Interviewer: Which surface of the target does the binder cover?

Designer: A helical face of the nucleoid-associated protein YbaB from Micromonosporaceae, formed by its long N-terminal helix and a helical stretch near the C-terminus. Everything said here about binding, poses and outcomes alike, comes from computed structures rather than measurements.

Interviewer: The target sequence is MKDIDAADEWLQDWTARIDAQAARAAQLAQRVAGLSAHARGDYAAVTVGANGQVVDLRLDDRMYELSPRDLSAEILAVMRSAQASLVDLVAAEVHDTVGSDSSTGQAVLDGFSRRFPTPGPSHG

The starting design, a 71-residue minibinder, is SIEELESLFSQIFSSYSSEGFSKASKVAKRIIKEVFSSNPDILEAIPKSDKIKEQLDELMDEAFKFLVENL

Computed backbone of the complex, before any changes:
């Protein structure tokens, strides 16, 4: 009888911790879904949404200085920079909701980092 | 047993992954209460065993990792 009451109390505490964890995870999901990230180069600026999709592309009048091949490379480089910035924003949201040391937060950040790797340094 | 709880949590989070975390928590509480009502020996062991408590905490952590895989 006494052991049943202690178990009920522990389960209530455990489920309260689960509710708090679920609330923070739901907050993370909501905040991530509302993110956008921006990057700008000399010839183009890109904004990406929460899934890394390009939602805005702006070209500078200086684009006529570049061949189509070079302009395409510039746009793609700026897009990858915007996507890398998105990952940084996700890391901040992880910190502010579930904590950067949490297993949940690390799993979210790992998923975004695989999809949007940080651009590497140029060769040479 | 812990294996029974793992199976129940997998079922819960699979069936509620599209409905959100708060519904999954509510259903998990209900199923755990039903399992423990059917197995009072397990229920009595929980307050006496830090290992069981740690395994339950680890189980929920794995369940939340599963839910966030689709963000």
């Amino acid at each position: 009888m006494k052991d049943i009451d202690a178990a009920d109390e522990w389960l209530q505490d455990w489920t309260a911790r689960i509710d708090a964890q679920a609330a923070r995870a739901a907050q993370l999901a909501q905040r991530v879904a509302g993110l956008s990230a921006h990057a700008r180069g000399d010839y183009a600026a890109v904004t990406v949404g929460a899934n890394g999709q390009v939602v805005d592309l702006r070209l500078d009048d200086r684009m006529y200085e570049l061949s189509p091949r070079d302009l395409s490379a510039e746009i793609l480089a700026v897009m990858r920079s915007a996507q890398a910035s998105l990952v940084d924003l996700v890391a901040a949201e992880v910190h502010d909701t579930v904590g950067s040391d949490s297993s949940t937060g690390q799993a979210v950040l790992d998923g975004f980092s695989r999809r949007f790797p940080t651009p590497g340094p140029s060769h040479g | 047993s812990i294996e029974e709880l793992e199976s129940l949590f997998s079922q819960i989070f699979s069936s509620y992954s599209s409905e959100g975390f708060s519904k999954a928590s509510k259903v998990a509480k209900r199923i755990i209460k039903e399992v423990f009502s059917s197995n009072p020996d397990i229920l009595e062991a929980i307050p006496k065993s830090d290992k069981i408590k740690e395994q339950l905490d680890e189980l929920m952590d794995e369940a939340f990792k599963f839910l966030v895989e689709n963000l």

The opening round makes the binder substitutions Leu43Tyr in helix 3 and Val68Met in helix 4. What happens?

Designer: The pair scores above the start and becomes the current lead. The start has no reliable pose, but now Tyr43 rests on the target's Ala7, Asp8 and Leu11 and hydrogen-bonds to Asp8. Met68 lies against the target's Ala25, Leu28, Thr104 and Val108, bridging both helical stretches. Either larger side chain may help anchor the binder.

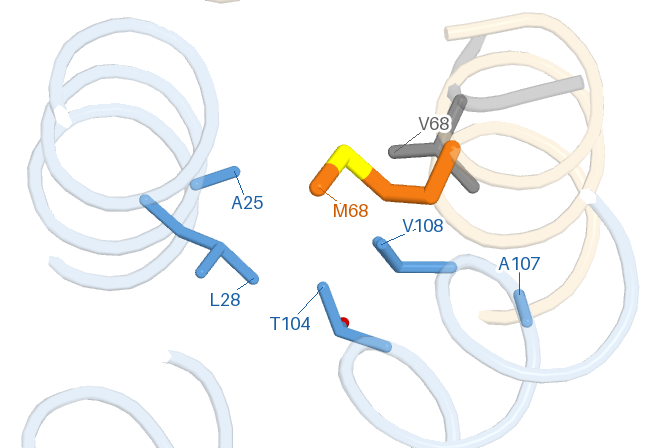
Val68Met near the target's Ala25, Leu28, Thr104 and Val108, with the old side chain gray, the new one orange and target residues blue. Dashes in these pictures mark polar contacts in a single prediction; only those that persist from model to model count as bonds in the text.

Interviewer: What about Glu44Asp in helix 3, Leu56Glu in helix 4 and Leu71Phe at the tail?

Designer: That scores far below the current lead, with no dependable pose. In the lead, these positions touch the target's Ile4, Trp10, and Ala29 and Val108, respectively. A charge replacing leucine against tryptophan is a plausible culprit, though it isn't isolated.

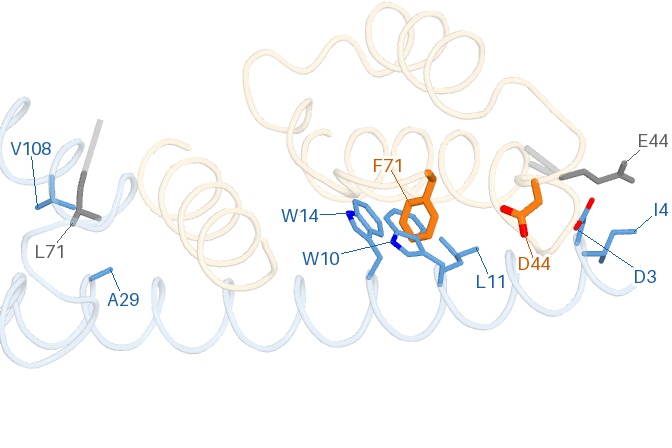
Leu71Phe and Glu44Asp laid onto the earlier pose, with the target's Asp3, Ile4, Ala29 and Val108.

Interviewer: And Ser25Ala in helix 2, with Pro47Ala and Lys48Asn in helix 3?

Designer: They score above the lead and are kept. Ala25 settles on the target's Ala22, which serine only grazed, and Ala47 shifts from the target's Ala6 and Ala7 to Asp3. Position 48 loses its salt bridge to Asp3, and Tyr43 its hydrogen bonds, but the binder's Ile46 gains Ala7 and Leu11. Alanine's preference for helices may outweigh those losses.

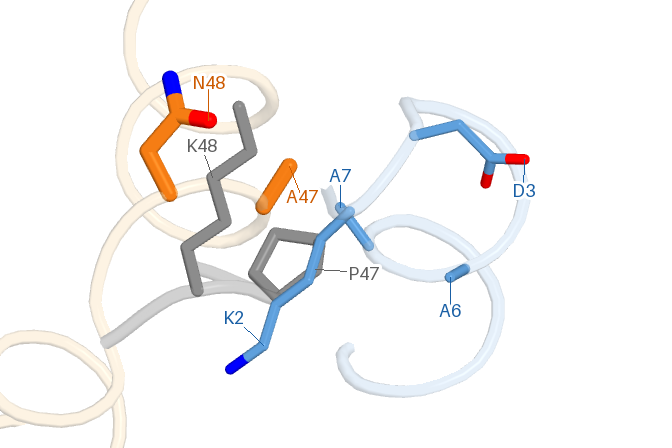
Pro47Ala and Lys48Asn beside the target's Lys2, Asp3, Ala6 and Ala7.

Interviewer: How do Glu3Asp in helix 1, Phe21Pro in helix 2 and Lys65Ala in helix 4 fare?

Designer: The trio scores above the lead and replaces it. Pro21 nestles against the target's Ala22, Ala25 and Ala26, a patch phenylalanine hardly reached. Lys65 only brushed the target's Ala107, whereas Ala65 meets Ser103 and makes a backbone hydrogen bond to Thr104. Position 3 stays off the interface. Compact residues probably let the helices approach closely.

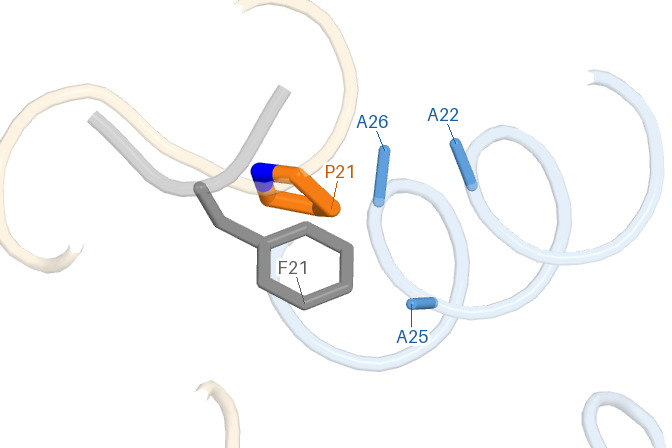
Phe21Pro beside the target's Ala22, Ala25 and Ala26.

Interviewer: Take Ala25Trp with Phe64His, in helix 4.

Designer: It scores far below the lead, and the pose becomes uncertain. Phe64 had covered the target's Ile18, Gln21 and Ala22, with the binder's Ala25 skimming the same patch. Histidine is more polar and tryptophan far bulkier, so either could spoil that fit.

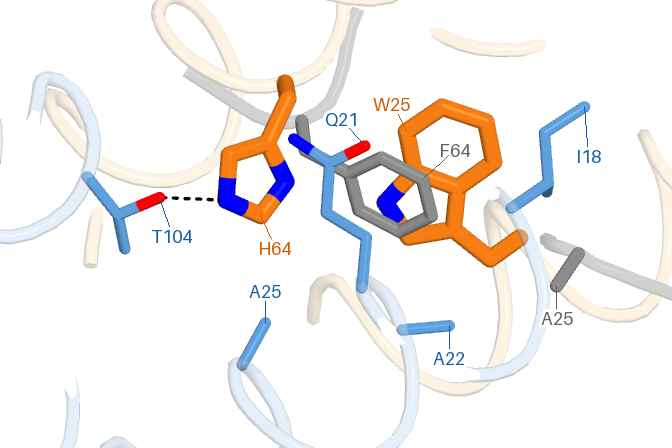
Phe64His and Ala25Trp with the target's Ile18, Gln21 and Ala22.

Interviewer: Suppose helix 4 gets Met60Leu, Ala65Ile and Glu69Met.

Designer: The result scores far below the lead. Leu60 keeps most of methionine's contacts, including the target's Trp14 and Ile18, while position 69 loses its faint ones. Ile65 touches Thr104 and Ala107 but lacks the backbone hydrogen bond, and the binder's Phe64 slides off Ile18 and Ala22. Extra bulk may be displacing the helix.

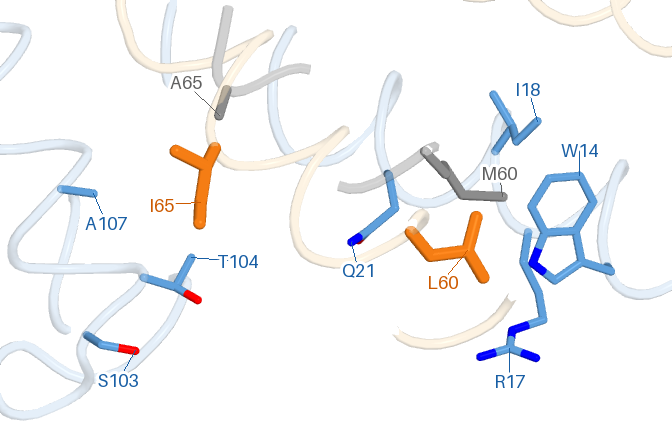
Met60Leu and Ala65Ile with the target's Trp14, Ile18, Thr104 and Ala107.

Interviewer: What comes of Ile46Val in helix 3, plus Phe66Ala and Glu69Ala in helix 4?

Designer: This one scores above the lead and is carried forward. Val46 keeps the target's Trp10 but releases Ala7, and the binder's Tyr43 regains hydrogen bonds to Asp8 and adds one to Ala7's backbone. Perhaps the shorter valine makes room. Positions 66 and 69 have little or no target contact before or after.

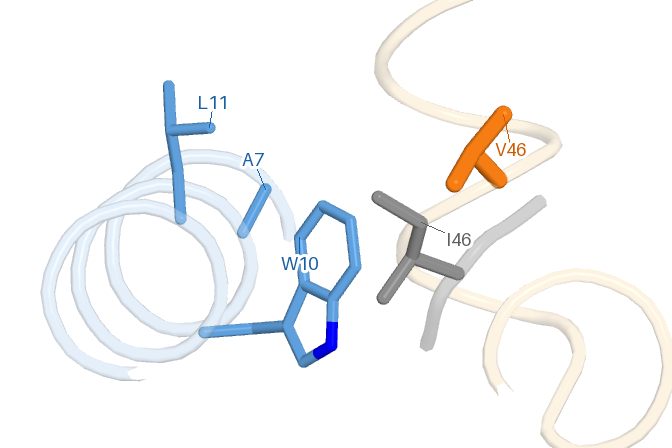
Ile46Val near the target's Ala7, Trp10 and Leu11.

Interviewer: Consider Lys29Glu in helix 2, Tyr43Phe and Ala65Val.

Designer: Together they score below the lead. Lys29 lay along the target's Thr15 and Ile18 and formed a salt bridge with Asp19; glutamate, sharing aspartate's charge, loses all of that. Phe43 still touches Leu11 but has no hydroxyl for hydrogen bonding. Val65 keeps Ser103. The lost polar contacts are the likeliest explanation.

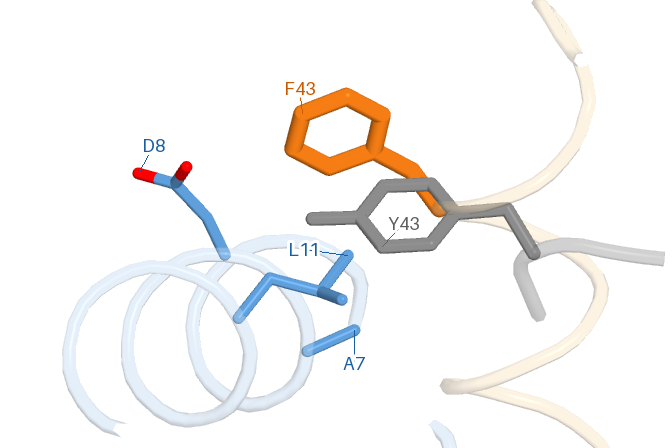
Tyr43Phe beside the target's Ala7, Asp8 and Leu11.

Interviewer: And Lys33Thr in helix 2, with Leu56Tyr and Phe64Gln?

Designer: They score far below the lead, leaving no credible pose. Lys33 was peripheral, but Leu56 sat on the target's Trp10, and Phe64 on Ile18, Gln21 and Ala22. Altering two hydrophobic contacts at once may be too much.

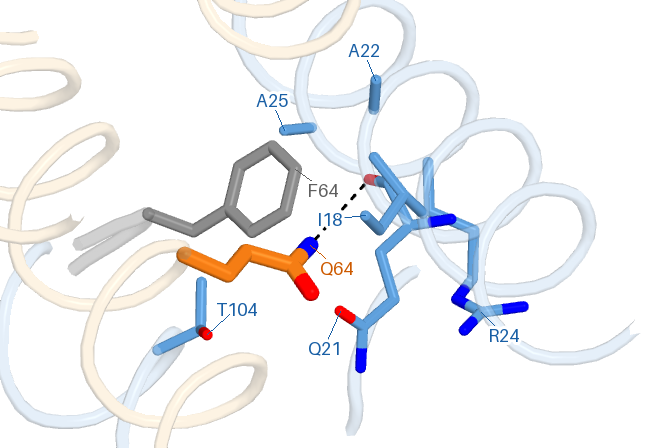
Phe64Gln with the target's Ile18, Gln21 and Ala22.

Interviewer: What does Glu44Met do alone?

Designer: It scores above the lead and takes its place. Glutamate put a negative charge next to the target's Asp3. Methionine removes that and spreads over Asp3, Ile4 and Ala7, while the binder's Tyr43 picks up Trp10. This substitution earns the credit, probably through less repulsion and more nonpolar contact.

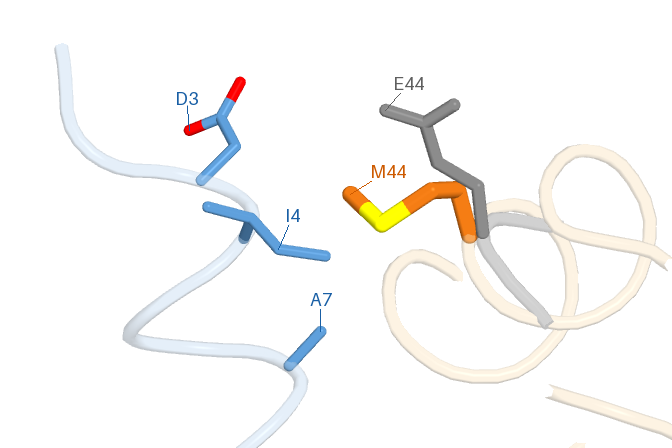
Glu44Met beside the target's Asp3, Ile4 and Ala7.

Interviewer: How about Pro21Gly, Leu56Lys and Ala69Thr?

Designer: With those, the design scores far below the lead and has no settled pose. Leu56 had touched the target's Trp10 and Trp14; lysine brings a charge there, near Arg17. Glycine probably loosens Pro21's fit on the target's alanines, while position 69 had little contact to lose.

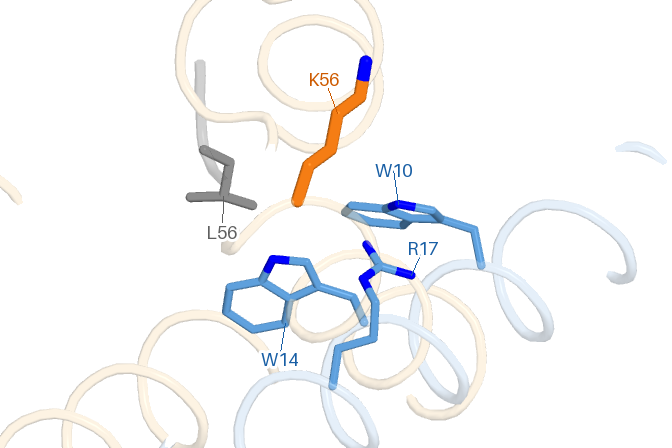
Leu56Lys laid onto the earlier pose, with the target's Trp10, Trp14 and Arg17.

Interviewer: Now Pro21Val, Ala25Glu and Ile32Val, all in helix 2.

Designer: That set scores far below the lead. Val21 shifts from the target's Ala25 toward Ala29, Val32 leaves Trp14 for Thr15 and Ile18, and Glu25 merely grazes Ala22. The binder's Lys29 loses its packing too, suggesting the whole helix has slipped.

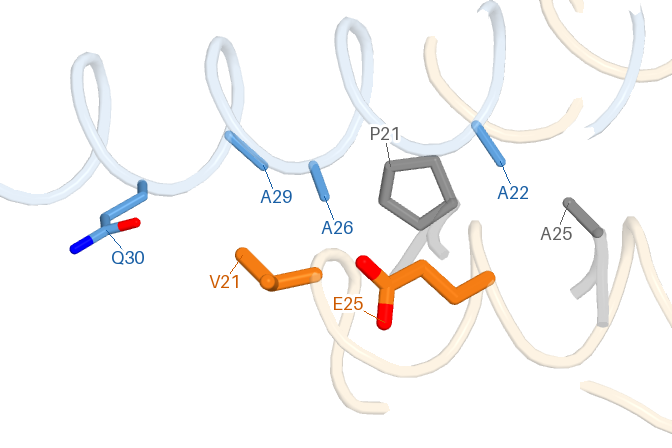
Pro21Val and Ala25Glu, with the old binder laid onto the new pose, near the target's Ala22, Ala26 and Ala29.

Interviewer: Where do Phe9Leu in helix 1, Tyr43Gln and Met68Lys land?

Designer: They score far below the lead. Of tyrosine's broad packing and hydrogen bonds, Gln43 retains only a contact with the target's Ala7. Lys68 loses Leu28 and carries a charge into a largely nonpolar site. Position 9 stays marginal, so the other two likely matter more.

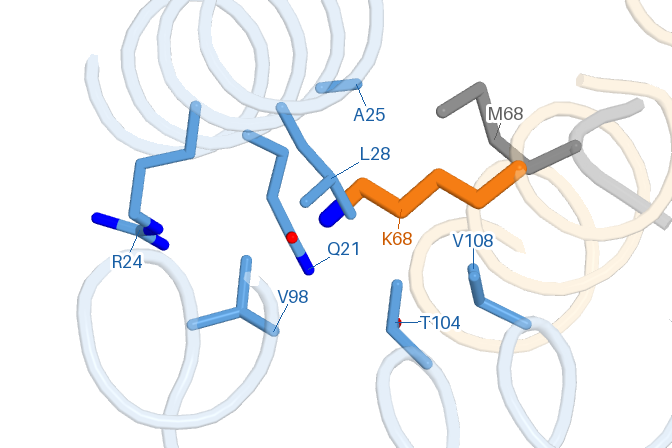
Met68Lys among the target's Ala25, Leu28, Thr104 and Val108.

Interviewer: What of Lys23Met and Arg30Lys in helix 2?

Designer: The variant scores about level with the lead, which stays. Neither position makes lasting contact with the target, before or after.

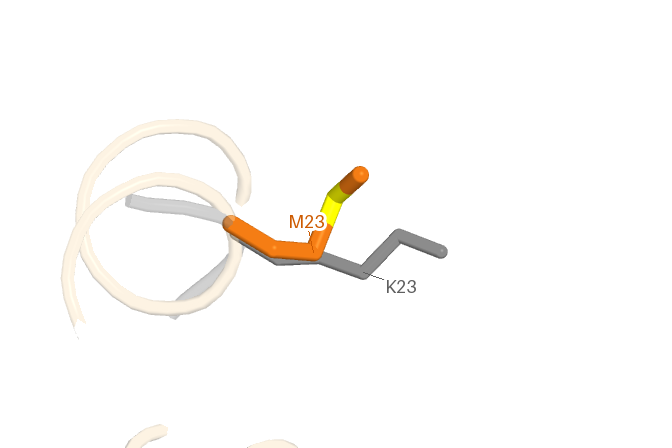
Lys23Met, with no target residue close enough to be drawn.

Interviewer: And Pro21Tyr, Ala65Thr and Leu71Ile?

Designer: The combination scores far below the lead. Tyr21 trades the target's Ala25 and Ala26 for Ala29, Thr65 loses the backbone hydrogen bond to Thr104, and Ile71 gives up Val32. Each new shape seems to fit less closely, though their shares can't be separated.

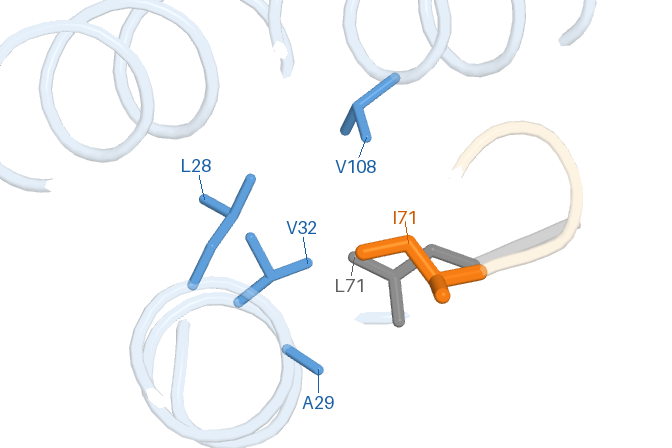
Leu71Ile with the target's Leu28, Ala29, Val32 and Val108.

Interviewer: Does Ala24Ile, in helix 2, change anything?

Designer: It scores roughly the same, so the lead is unchanged. Neither side chain engages the target, and the binder's Lys29 losing touch with Ile18 has no evident cost.

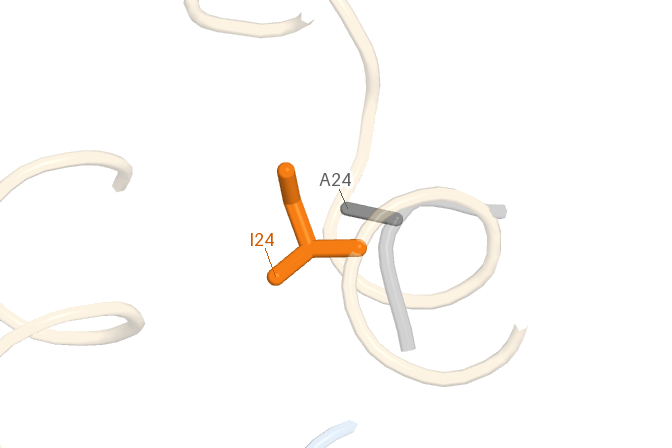
Ala24Ile, with no target residue near enough to be shown.

Interviewer: What happens with Ala25Tyr and Phe64Asn?

Designer: The pair scores far below the lead. Tyr25 takes over Phe64's patch on the target's Ile18, Gln21 and Ala22, while Asn64 hydrogen-bonds to Thr104. But the binder's Met60 loses Trp14, and Ala65 its hydrogen bond. Covering the patch from another helix apparently doesn't compensate.

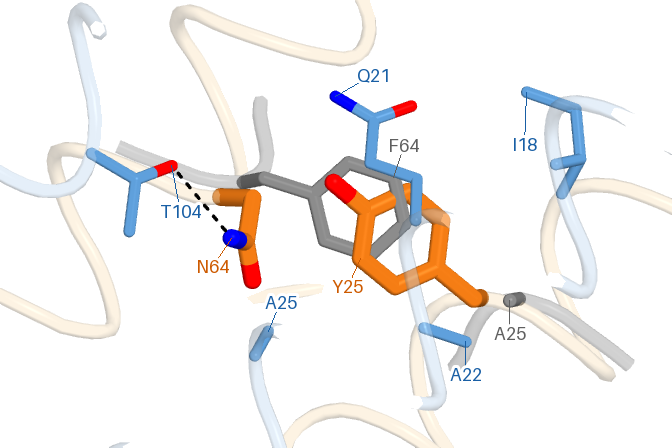
Phe64Asn and Ala25Tyr with the target's Ile18, Gln21, Ala22 and Thr104.

Interviewer: And Pro21Ala, Ala47Phe and Phe64Trp?

Designer: They score below the lead. Phe47 adds the target's Ala6 and Trp10 to Ala7, but Ala21 swaps the target's Ala25 and Ala26 for Ala22. Trp64 hydrogen-bonds to Gln21 and loses Ile18, while the binder's Asp61 and Ala65 lose their hydrogen bonds. The larger ring may unsettle its neighbors.

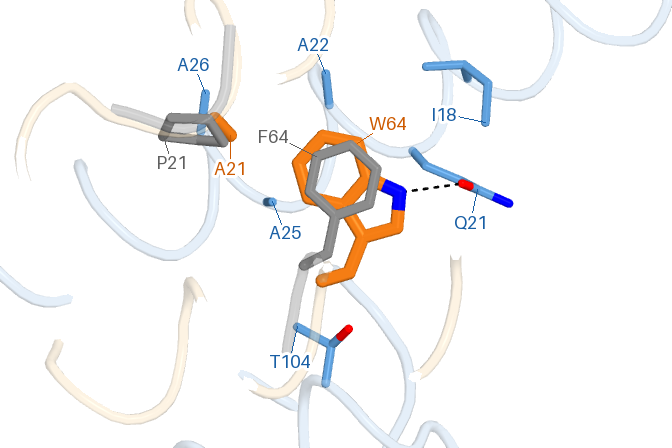
Phe64Trp and Pro21Ala with the target's Ile18, Gln21, Ala22, Ala25 and Ala26.

Interviewer: How do Tyr43Glu, Ala47Val and Leu56Lys turn out?

Designer: This variant scores far below the lead, without a trustworthy pose. Glutamate replaces a hydrogen-bonding ring beside the target's acidic Asp8, and lysine displaces leucine from Trp10 and Trp14. Both charges look unsuitable; valine's effect at the Ala7 contact is unclear.

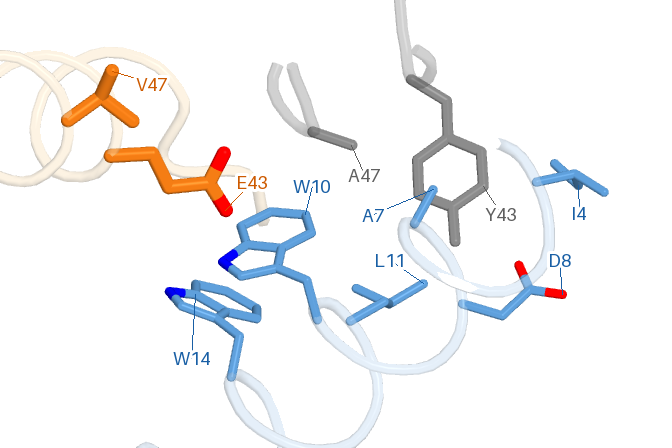
Tyr43Glu and Ala47Val laid onto the earlier pose, with the target's Ala7, Asp8, Trp10 and Leu11.

Interviewer: Which design is best overall?

Designer: The lead established by Glu44Met. It scores far above the start, and its predicted interface is confident. Its sequence is SIDELESLFSQIFSSYSSEGPSKAAKVAKRIIKEVFSSNPDIYMAVANSDKIKEQLDELMDEAFAALMANL

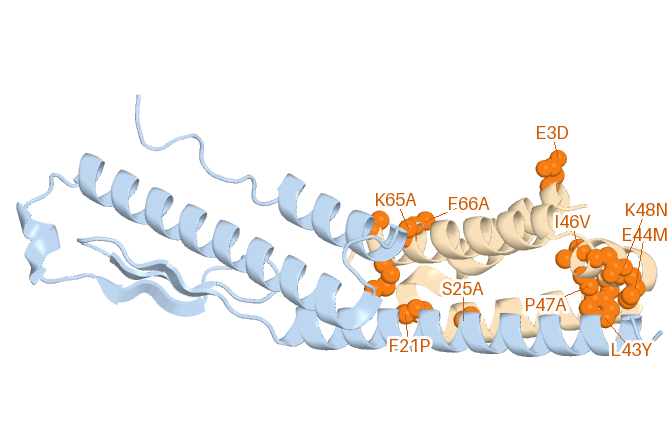
The final complex, with the target pale blue, the binder pale orange and side chains that differ from the start as orange spheres.

Interviewer: So what does this target want from a binder?

Designer: The predictions favor a long hydrophobic stripe with a few polar anchors. At one end, the binder's Tyr43 offers a ring to the target's Leu11 and a hydroxyl to Asp8, with uncharged Met44 beside Asp3. The binder's Ile32, Phe36, Val46, Leu56 and Met60 cover the target's Trp10 and Trp14. Further along, Phe64 covers the target's Ile18 and Ala22, while Met68 and Leu71 link the long helix to Val108.

Compact residues are favored where the helices meet: proline at binder position 21 and alanine at 25 and 65. The binder's Lys29 and Asp57 form salt bridges with the target's Asp19 and Arg17, and Asp61 hydrogen-bonds to Gln21.

The predictions disfavor acids at binder positions 29, 43 and 44, charge at 56 or 68, polar replacements at 64, and extra bulk at 25 or 65. Most of those substitutions come in groups, so these preferences are inferences, with Glu44Met the only gain traced to a single change.